# Nanobody mutations against a Dokdonia carboxypeptidase family protein

The target is a carboxypeptidase family protein from an unclassified Dokdonia.

Target sequence: MKYLLYTIFFSLFISCSSDDGGEVADDVVCTTSVEPSFRITVRDAVDNSLLEGVTVTALENSFSAILALESPGVYIGPNERTGTYILSIEKVGYQTVTITEPQIVTLTENRCHVATIESTYQLEVN

Starting nanobody, numbered sequentially along the chain: QVQLVESGGGLVQAGGSLRLSCAASGITISSYSMAWYRQDPGKQRALVARIFTDDITQYDDSVKGRFTISRDNAKNTVHLQMNSLKPEDTAVYYCNAFRFSTLENYWGQGTQVTVSS

Backbone model:
């Protein structure tokens, strides 16, 4: 089993409305969006095609979740959950990738939302 | 009816060793990520060691070099060899079986490890 470590792109989301000028300066106004902790893209290691039918699982201690399909090859979740996770990426016919380096999901600077971790992983055929 | 039954806990002096065993029934452990967790009073269970289905291992930093997780698929058992024990290793230790593709998650009842100084 290979552990593939990819560059994690830290996505910053606007945590409050930028157009609410004239509000009290210390108040934080959070957007109502629901941000995923992870946005994971999965591709074939040889031809770089987006892979469907992938099970992407996030685990932190007793908590676990299978990420939901956002678009072909892109898996998201859990919603608005901070924590320190490992990830498992599985597809029939492919070697499983397990990311054991801690994936740390924190809040945005103004603490309104999680700062989504966006990563791309490649799977090798068995 | 899945059961994980831990054994091998007990009282040992600092610097000593214990070998924990986890016997599984109702599942075939070769399909599961097997782990040992510990629980201190008032805290959540914390990972001590994990062995994945491909036998790659993961350890908490505090036990690296002292503890070794292993599995015996033929006997359907998982072990934790605990060497060079410290008083800080005192806790209840739990066997865990987890399957990533299904989120099946099973726990044992725990075994007490007490390390005296």
């Amino acid at each position: 089993m290979k552990y593939l470590l990819y560059t994690i792109f830290f996505s910053l989301f606007i945590s409050c409305s930028s157009d609410d000028g004239g509000e009290v300066a210390d108040d934080v106004v959070c957007t109502t969006s629901v941000e995923p902790s992870f946005r994971i893209t999965v591709r074939d290691a040889v031809d770089n095609s987006l892979l469907e039918g992938v099970t992407v699982t996030a685990l932190e201690n007793s908590f676990s979740a299978i990420l939901a399909l956002e678009s072909p090859g892109v898996y998201i979740g859990p919603n608005e959950r901070t924590g320190t996770y490992i990830l498992s990426i599985e597809k029939v016919g492919y070697q499983t990738v397990t990311i054991t380096e801690p994936q740390i999901v924190t809040l945005t600077e103004n603490r309104c939302h999680v700062a989504t971790i966006e990563s791309t992983y490649q799977l090798e055929v068995n | 009816q899945v059961q994980l039954v831990e054994s091998g806990g007990g009282l040992v002096q600092a610097g000593g060793s214990l070998r924990l065993s986890c016997a599984a029934s109702g599942i075939t452990i070769s399909s599961y990520s097997m782990a040992w967790y510990r629980q201190d009073p008032g805290k959540q269970r914390a990972l001590v060691a994990r062995i994945f289905t491909d036998d790659i291992t993961q350890y908490d930093d505090s036990v690296k070099g002292r503890f070794t997780i292993s599995r015996d698929n033929a006997k359907n058992t998982v072990h934790l060899q605990m060497n060079s024990l410290k008083p800080e290793d005192t806790a209840v230790y739990y066997c865990n079986a987890f399957r990533f593709s299904t989120l099946e998650n099973y726990w044992g009842q725990g075994t007490q490890v007490t390390v005296s100084s």

All structures and outcomes here are computed predictions, and none is a laboratory measurement.

## 1. Positions 101 and 103

The starting nanobody, our first template, takes two CDR3 mutations: S to R at position 101 and L to A at position 103. S101 grazes target T55, I66 and E90, while L103 rests against target A65 and I66.

Predicted binding is weaker, with no reliable docking. Alanine may leave a hydrophobic gap, or arginine may crowd the site.

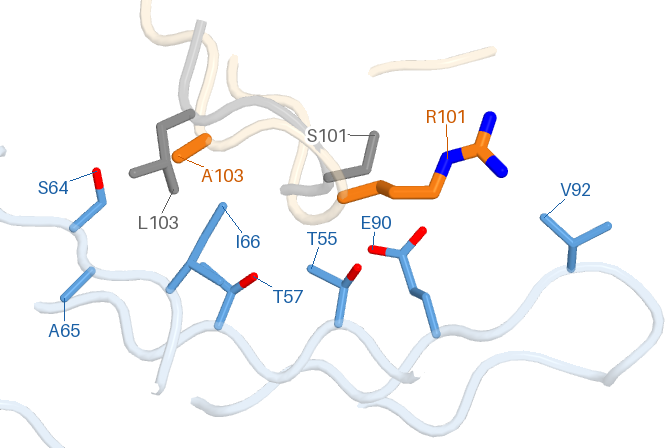
S to R at 101 and L to A at 103 near target T55, A65, I66 and E90, with old side chains gray, new ones orange and target residues blue. In every panel, a dashed line is a polar contact in that particular model; a bond that most other predictions lack is treated as absent in the text.

## 2. Position 31

In CDR1 we change S to T at position 31, where serine makes no consistent target contact.

The variant is a poorer predicted binder, and its placement is uncertain. The contacts do not explain why an added methyl group matters.

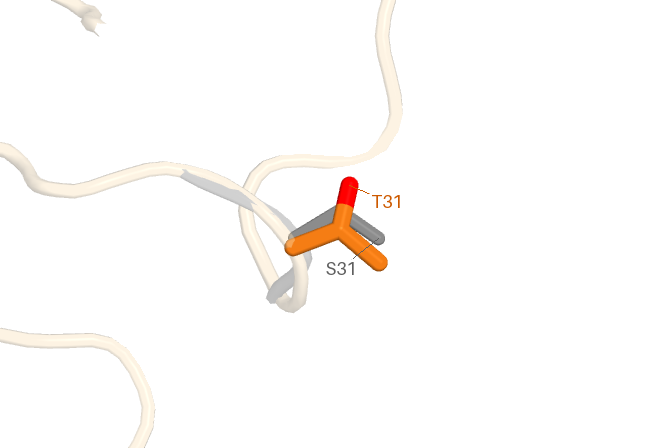
S to T at 31, overlaid on the template's pose, with no target residue close enough to draw.

## 3. Positions 98 and 101

This CDR3 variant combines F to S at position 98 with S to G at position 101. Binder F98 lies against target L59 and S64; S101 skims target T55, I66 and E90.

Predicted binding weakens, and no dependable pose emerges. Losing the ring probably uncovers target L59, though glycine could also loosen the loop.

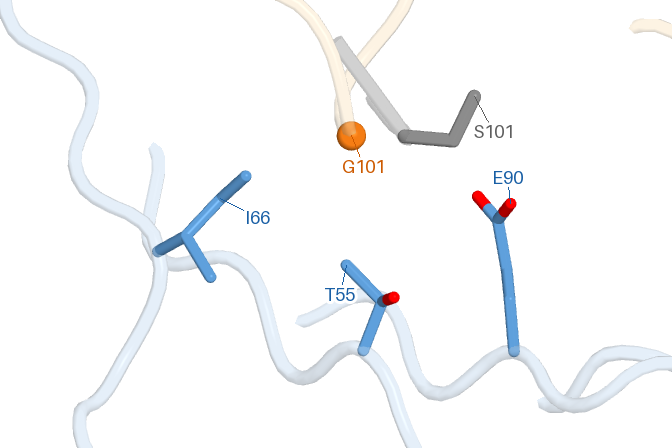
S to G at 101, overlaid on the template's pose, near target T55, I66 and E90.

## 4. Positions 98 and 100

The mutations are F to D at position 98 and F to T at position 100. Binder F98 covers target L59 and S64. Binder F100 covers target T57, L59, I86 and S88, and its backbone hydrogen-bonds to T57.

This is a poorer predicted binder, without a trustworthy pose. Small polar side chains are likely poor replacements for rings over a partly hydrophobic strand surface.

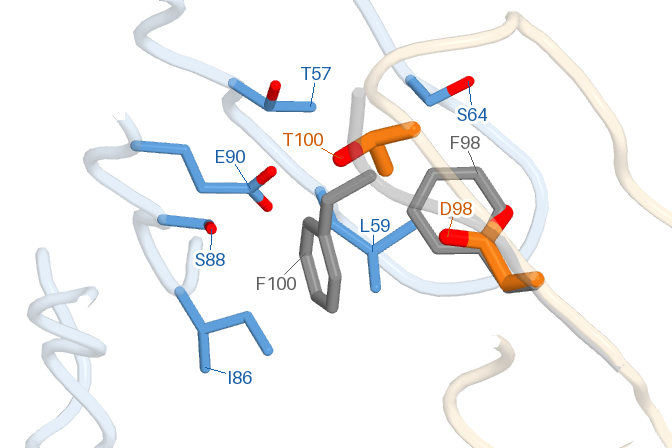
F to D at 98 and F to T at 100, overlaid on the template's pose, near target T57, L59, S64 and I86.

## 5. Positions 98 and 101

Here F to Y at position 98 accompanies S to T at position 101. The binder's phenylalanine meets target L59 and S64, and its serine brushes target T55, I66 and E90.

Predicted binding is weaker and the docking uncertain. Both mutations add a little bulk, and either could be responsible.

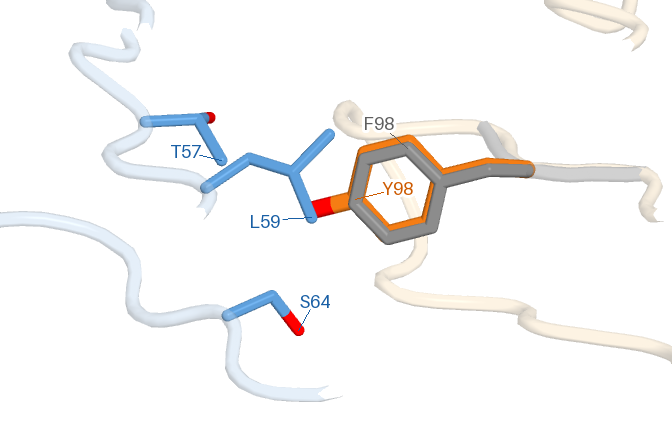
F to Y at 98, overlaid on the template's pose, near target T57, L59 and S64.

## 6. Position 98

Now F to Y at position 98 stands alone, altering the ring against target L59 and S64.

Again predicted binding is weaker, with no settled pose. The hydroxyl is enough to do this, perhaps because it lacks room or a hydrogen-bond partner.

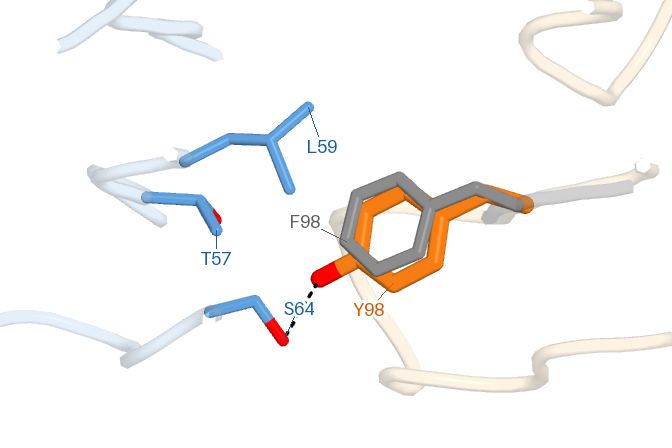
F to Y at 98 beside target T57, L59 and S64.

## 7. Position 103

We change L to Y at position 103, replacing the leucine against target A65 and I66.

The result is a poorer predicted binder that cannot be placed reliably. A long, polar-tipped ring may fit this patch badly.

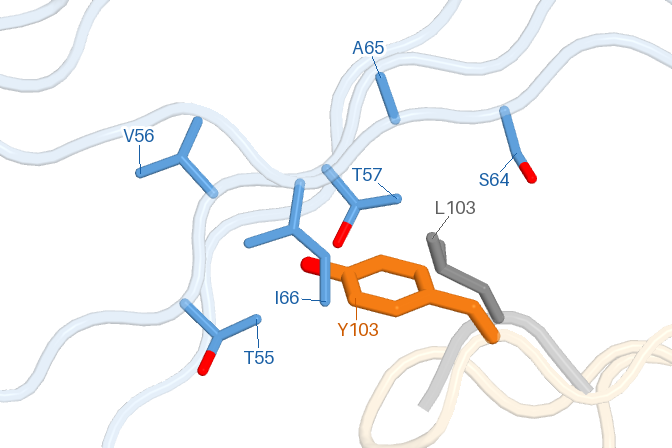
L to Y at 103, overlaid on the template's pose, near target S64, A65 and I66.

## 8. Positions 56 and 100

This variant pairs I to L at position 56, in CDR2, with F to I at position 100. I56 has no regular target contact, whereas binder F100 spans target T57, L59, I86 and S88.

Predicted binding is weaker, and the pose is unresolved. Isoleucine may lack the ring's breadth, although the mutations are not tested separately.

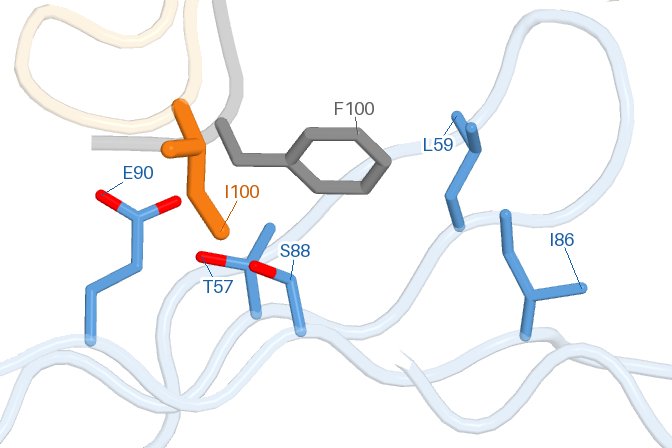
F to I at 100, overlaid on the template's pose, near target T57, L59, I86 and S88.

## 9. Position 103

The mutation is L to F at position 103, where leucine contacts target A65 and I66.

Predicted binding weakens, leaving no convincing pose. Since both aromatic replacements fare poorly, shape probably matters more here than tyrosine's hydroxyl.

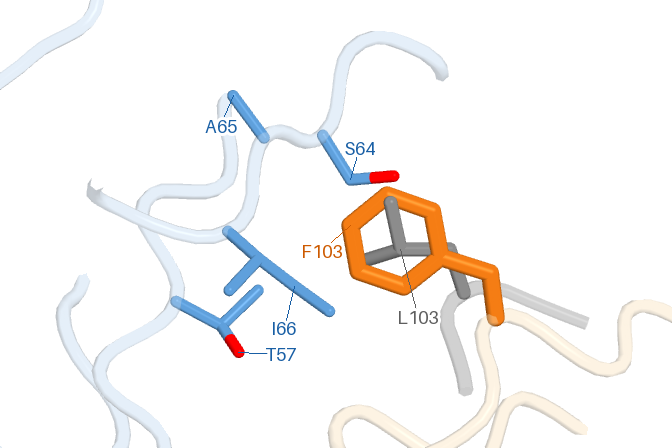
L to F at 103 beside target S64, A65 and I66.

## 10. Positions 50 and 103

We combine R to I at position 50, in CDR2, with L to T at position 103. R50 lightly touches target L59 and I86; L103 sits on target A65 and I66.

The variant is a poorer predicted binder with uncertain docking. Threonine may cover less hydrophobic surface, but losing arginine could also matter.

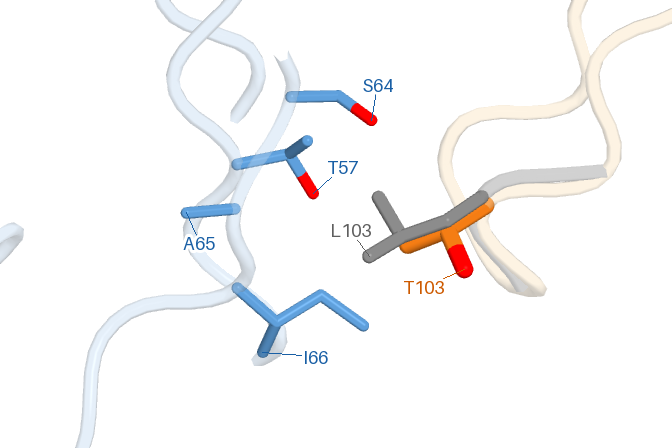
L to T at 103, overlaid on the template's pose, near target S64, A65 and I66.

## 11. Positions 52 and 56

CDR2 receives F to Y at position 52 and I to W at position 56. F52 nestles against target I86, T98 and T100, while I56 has no lasting contact.

Predicted binding is weaker, with no reliable placement. Either the hydroxyl or the bulky tryptophan might disturb the fit.

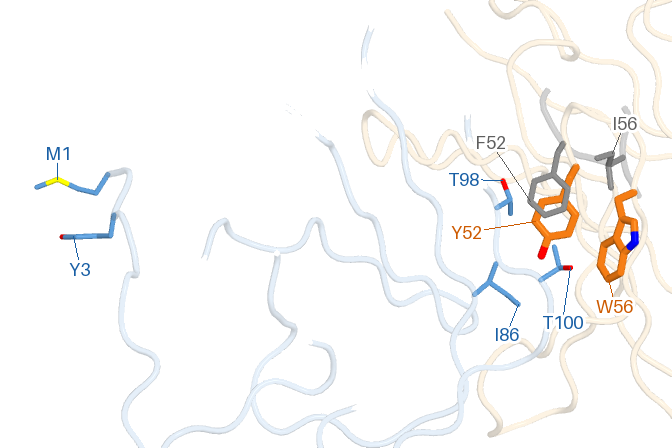
F to Y at 52 and I to W at 56, with target M1, Y3, I86, T98 and T100.

## 12. Positions 54 and 58

The CDR2 mutations are D to L at position 54 and Q to L at position 58. D54 has no consistent contact, and Q58 grazes target I86 and T100.

Predicted binding is stronger, and this variant becomes the template. L54 only brushes target T96, while L58 settles against target I86. That hydrophobic pairing is a plausible cause, though this variant cannot separate the mutations.

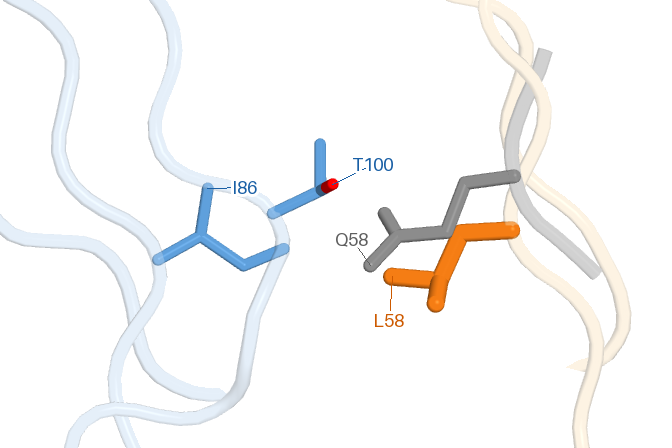
Q to L at 58 beside target I86 and T100.

## 13. Positions 53 and 58

We make T to K at position 53 and L to Q at position 58. Binder T53 has no regular contact; L58 leans on target I86.

This is a poorer predicted binder than the template. K53 just reaches target E90, and Q58 merely skims target I86 and T100, suggesting a cost from lost hydrophobic contact.

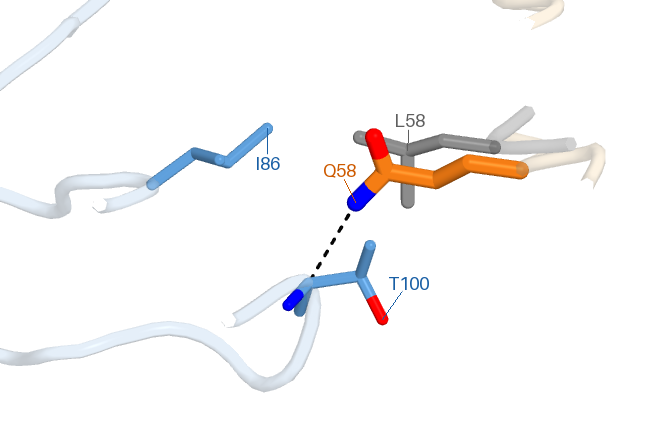
L to Q at 58 beside target I86 and T100.

## 14. Position 53

T to K at position 53 is tested alone, replacing a threonine with no stable target contact.

Predicted binding is essentially unchanged, so the template stays. K53 forms a salt bridge with target E90, but the cost of removing water from both charges may cancel the benefit.

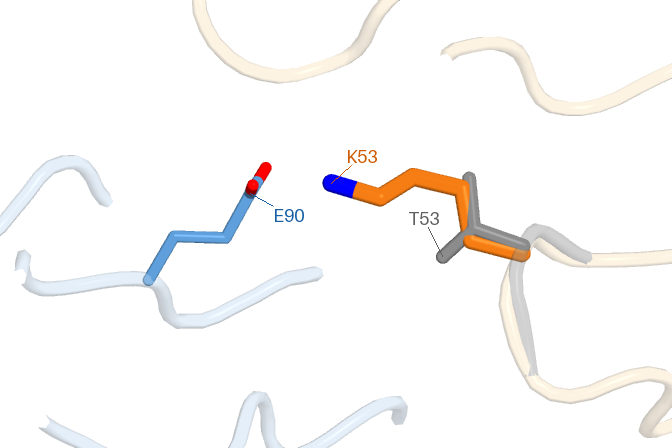
T to K at 53 near target E90, with the template overlaid on the variant's pose.

## 15. Position 58

Next comes L to Q at position 58 alone, replacing the leucine against target I86.

Predicted binding is much weaker, and the docking becomes unreliable. This isolates leucine's value in this template, probably as a nonpolar partner for I86. The contacts do not clearly explain the milder loss when K53 is present.

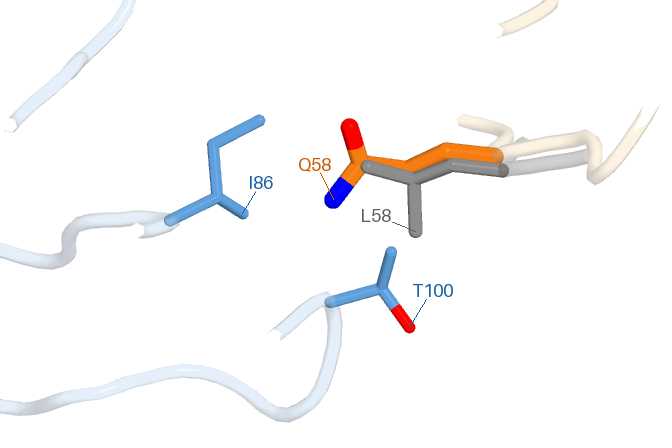
L to Q at 58 near target I86 and T100.

## 16. Position 54

We change L to E at position 54, where leucine only grazes target T96.

The variant is a far better predicted binder and becomes the template. E54 hydrogen-bonds to target T98. Glutamate plausibly reaches a partner that the shorter aspartate misses and that leucine's side chain cannot hydrogen-bond to.

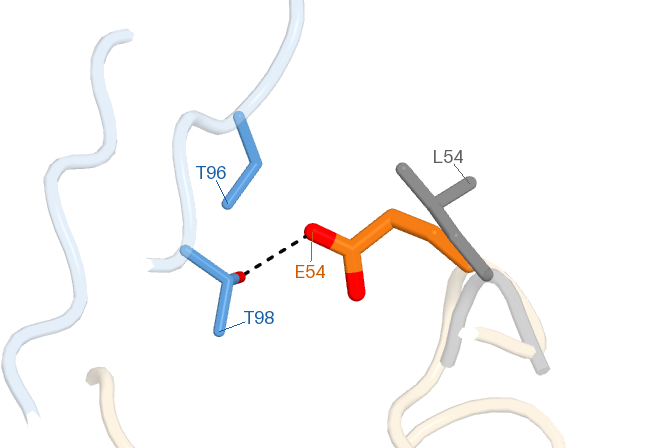
L to E at 54 beside target T96 and T98.

## 17. Positions 50 and 54

This variant joins R to Y at position 50 with E to L at position 54. R50 skims target L59 and I86, and E54 hydrogen-bonds to target T98.

Predicted binding is much weaker. Y50 lies against target L59, L54 brushes target T96, and L58 gains contact with target I86. Binder R45 loses its backbone hydrogen bond to target N61, binder F100 leaves target I86, and L103 leaves target A65. Removing glutamate could explain much of the drop, so tyrosine's own effect is unclear.

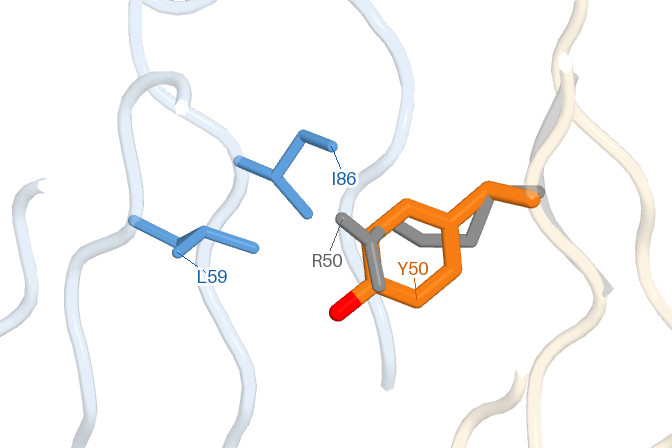
R to Y at 50 beside target L59 and I86.

## 18. Positions 56 and 100

The mutations are I to F at position 56 and F to Y at position 100. I56 now lightly touches target T100. Binder F100 covers target T57, L59, I86 and S88, with its backbone bonded to T57.

This is a far poorer predicted binder, with no credible pose. A buried hydroxyl at 100 or extra bulk at 56 could be the cause.

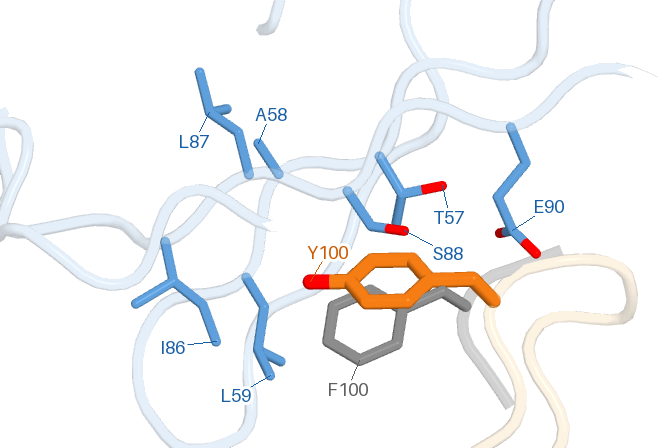
F to Y at 100, overlaid on the template's pose, near target T57, L59, I86 and S88.

## The best design and what the target favors

Variant 16 is best overall, carrying D to E at position 54 and Q to L at position 58. Its modelled interface is confident, and its predicted binding is far stronger than the starting nanobody's.

Final sequence: QVQLVESGGGLVQAGGSLRLSCAASGITISSYSMAWYRQDPGKQRALVARIFTEDITLYDDSVKGRFTISRDNAKNTVHLQMNSLKPEDTAVYYCNAFRFSTLENYWGQGTQVTVSS

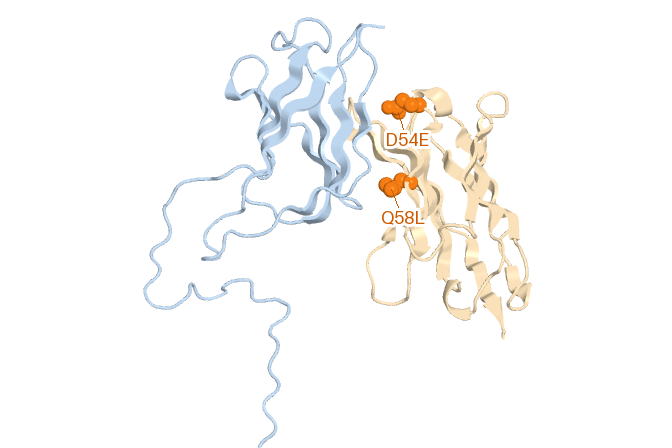
The final complex, with the target pale blue, the binder pale orange and side chains that differ from the start as orange spheres.

The predictions favor hydrophobic side chains over the target's strands: binder F98 on target L59 and S64, binder F100 on target T57, L59, I86 and S88, binder F52 on target I86, T98 and T100, and binder L103 on target S64, A65 and I66. Binder positions 52 and 100 are only ever mutated alongside others, so their need for phenylalanine is less certain. Leucine is favored over glutamine at 58, although it is not among the final model's main contacts.

Polar contacts complete the interface. Glutamate at binder position 54, bonding to target T98, gives the clearest predicted gain. Framework Y37 and R45 hydrogen-bond with target N61, and binder F100 and S101 make backbone hydrogen bonds with target T57 and E90, respectively.

The predictions discourage tyrosine at binder position 98, aromatic rings at 103, threonine at 31 and, more tentatively, shrinking the hydrophobic CDR3 residues. A salt bridge from position 53 to target E90 brings no clear predicted gain.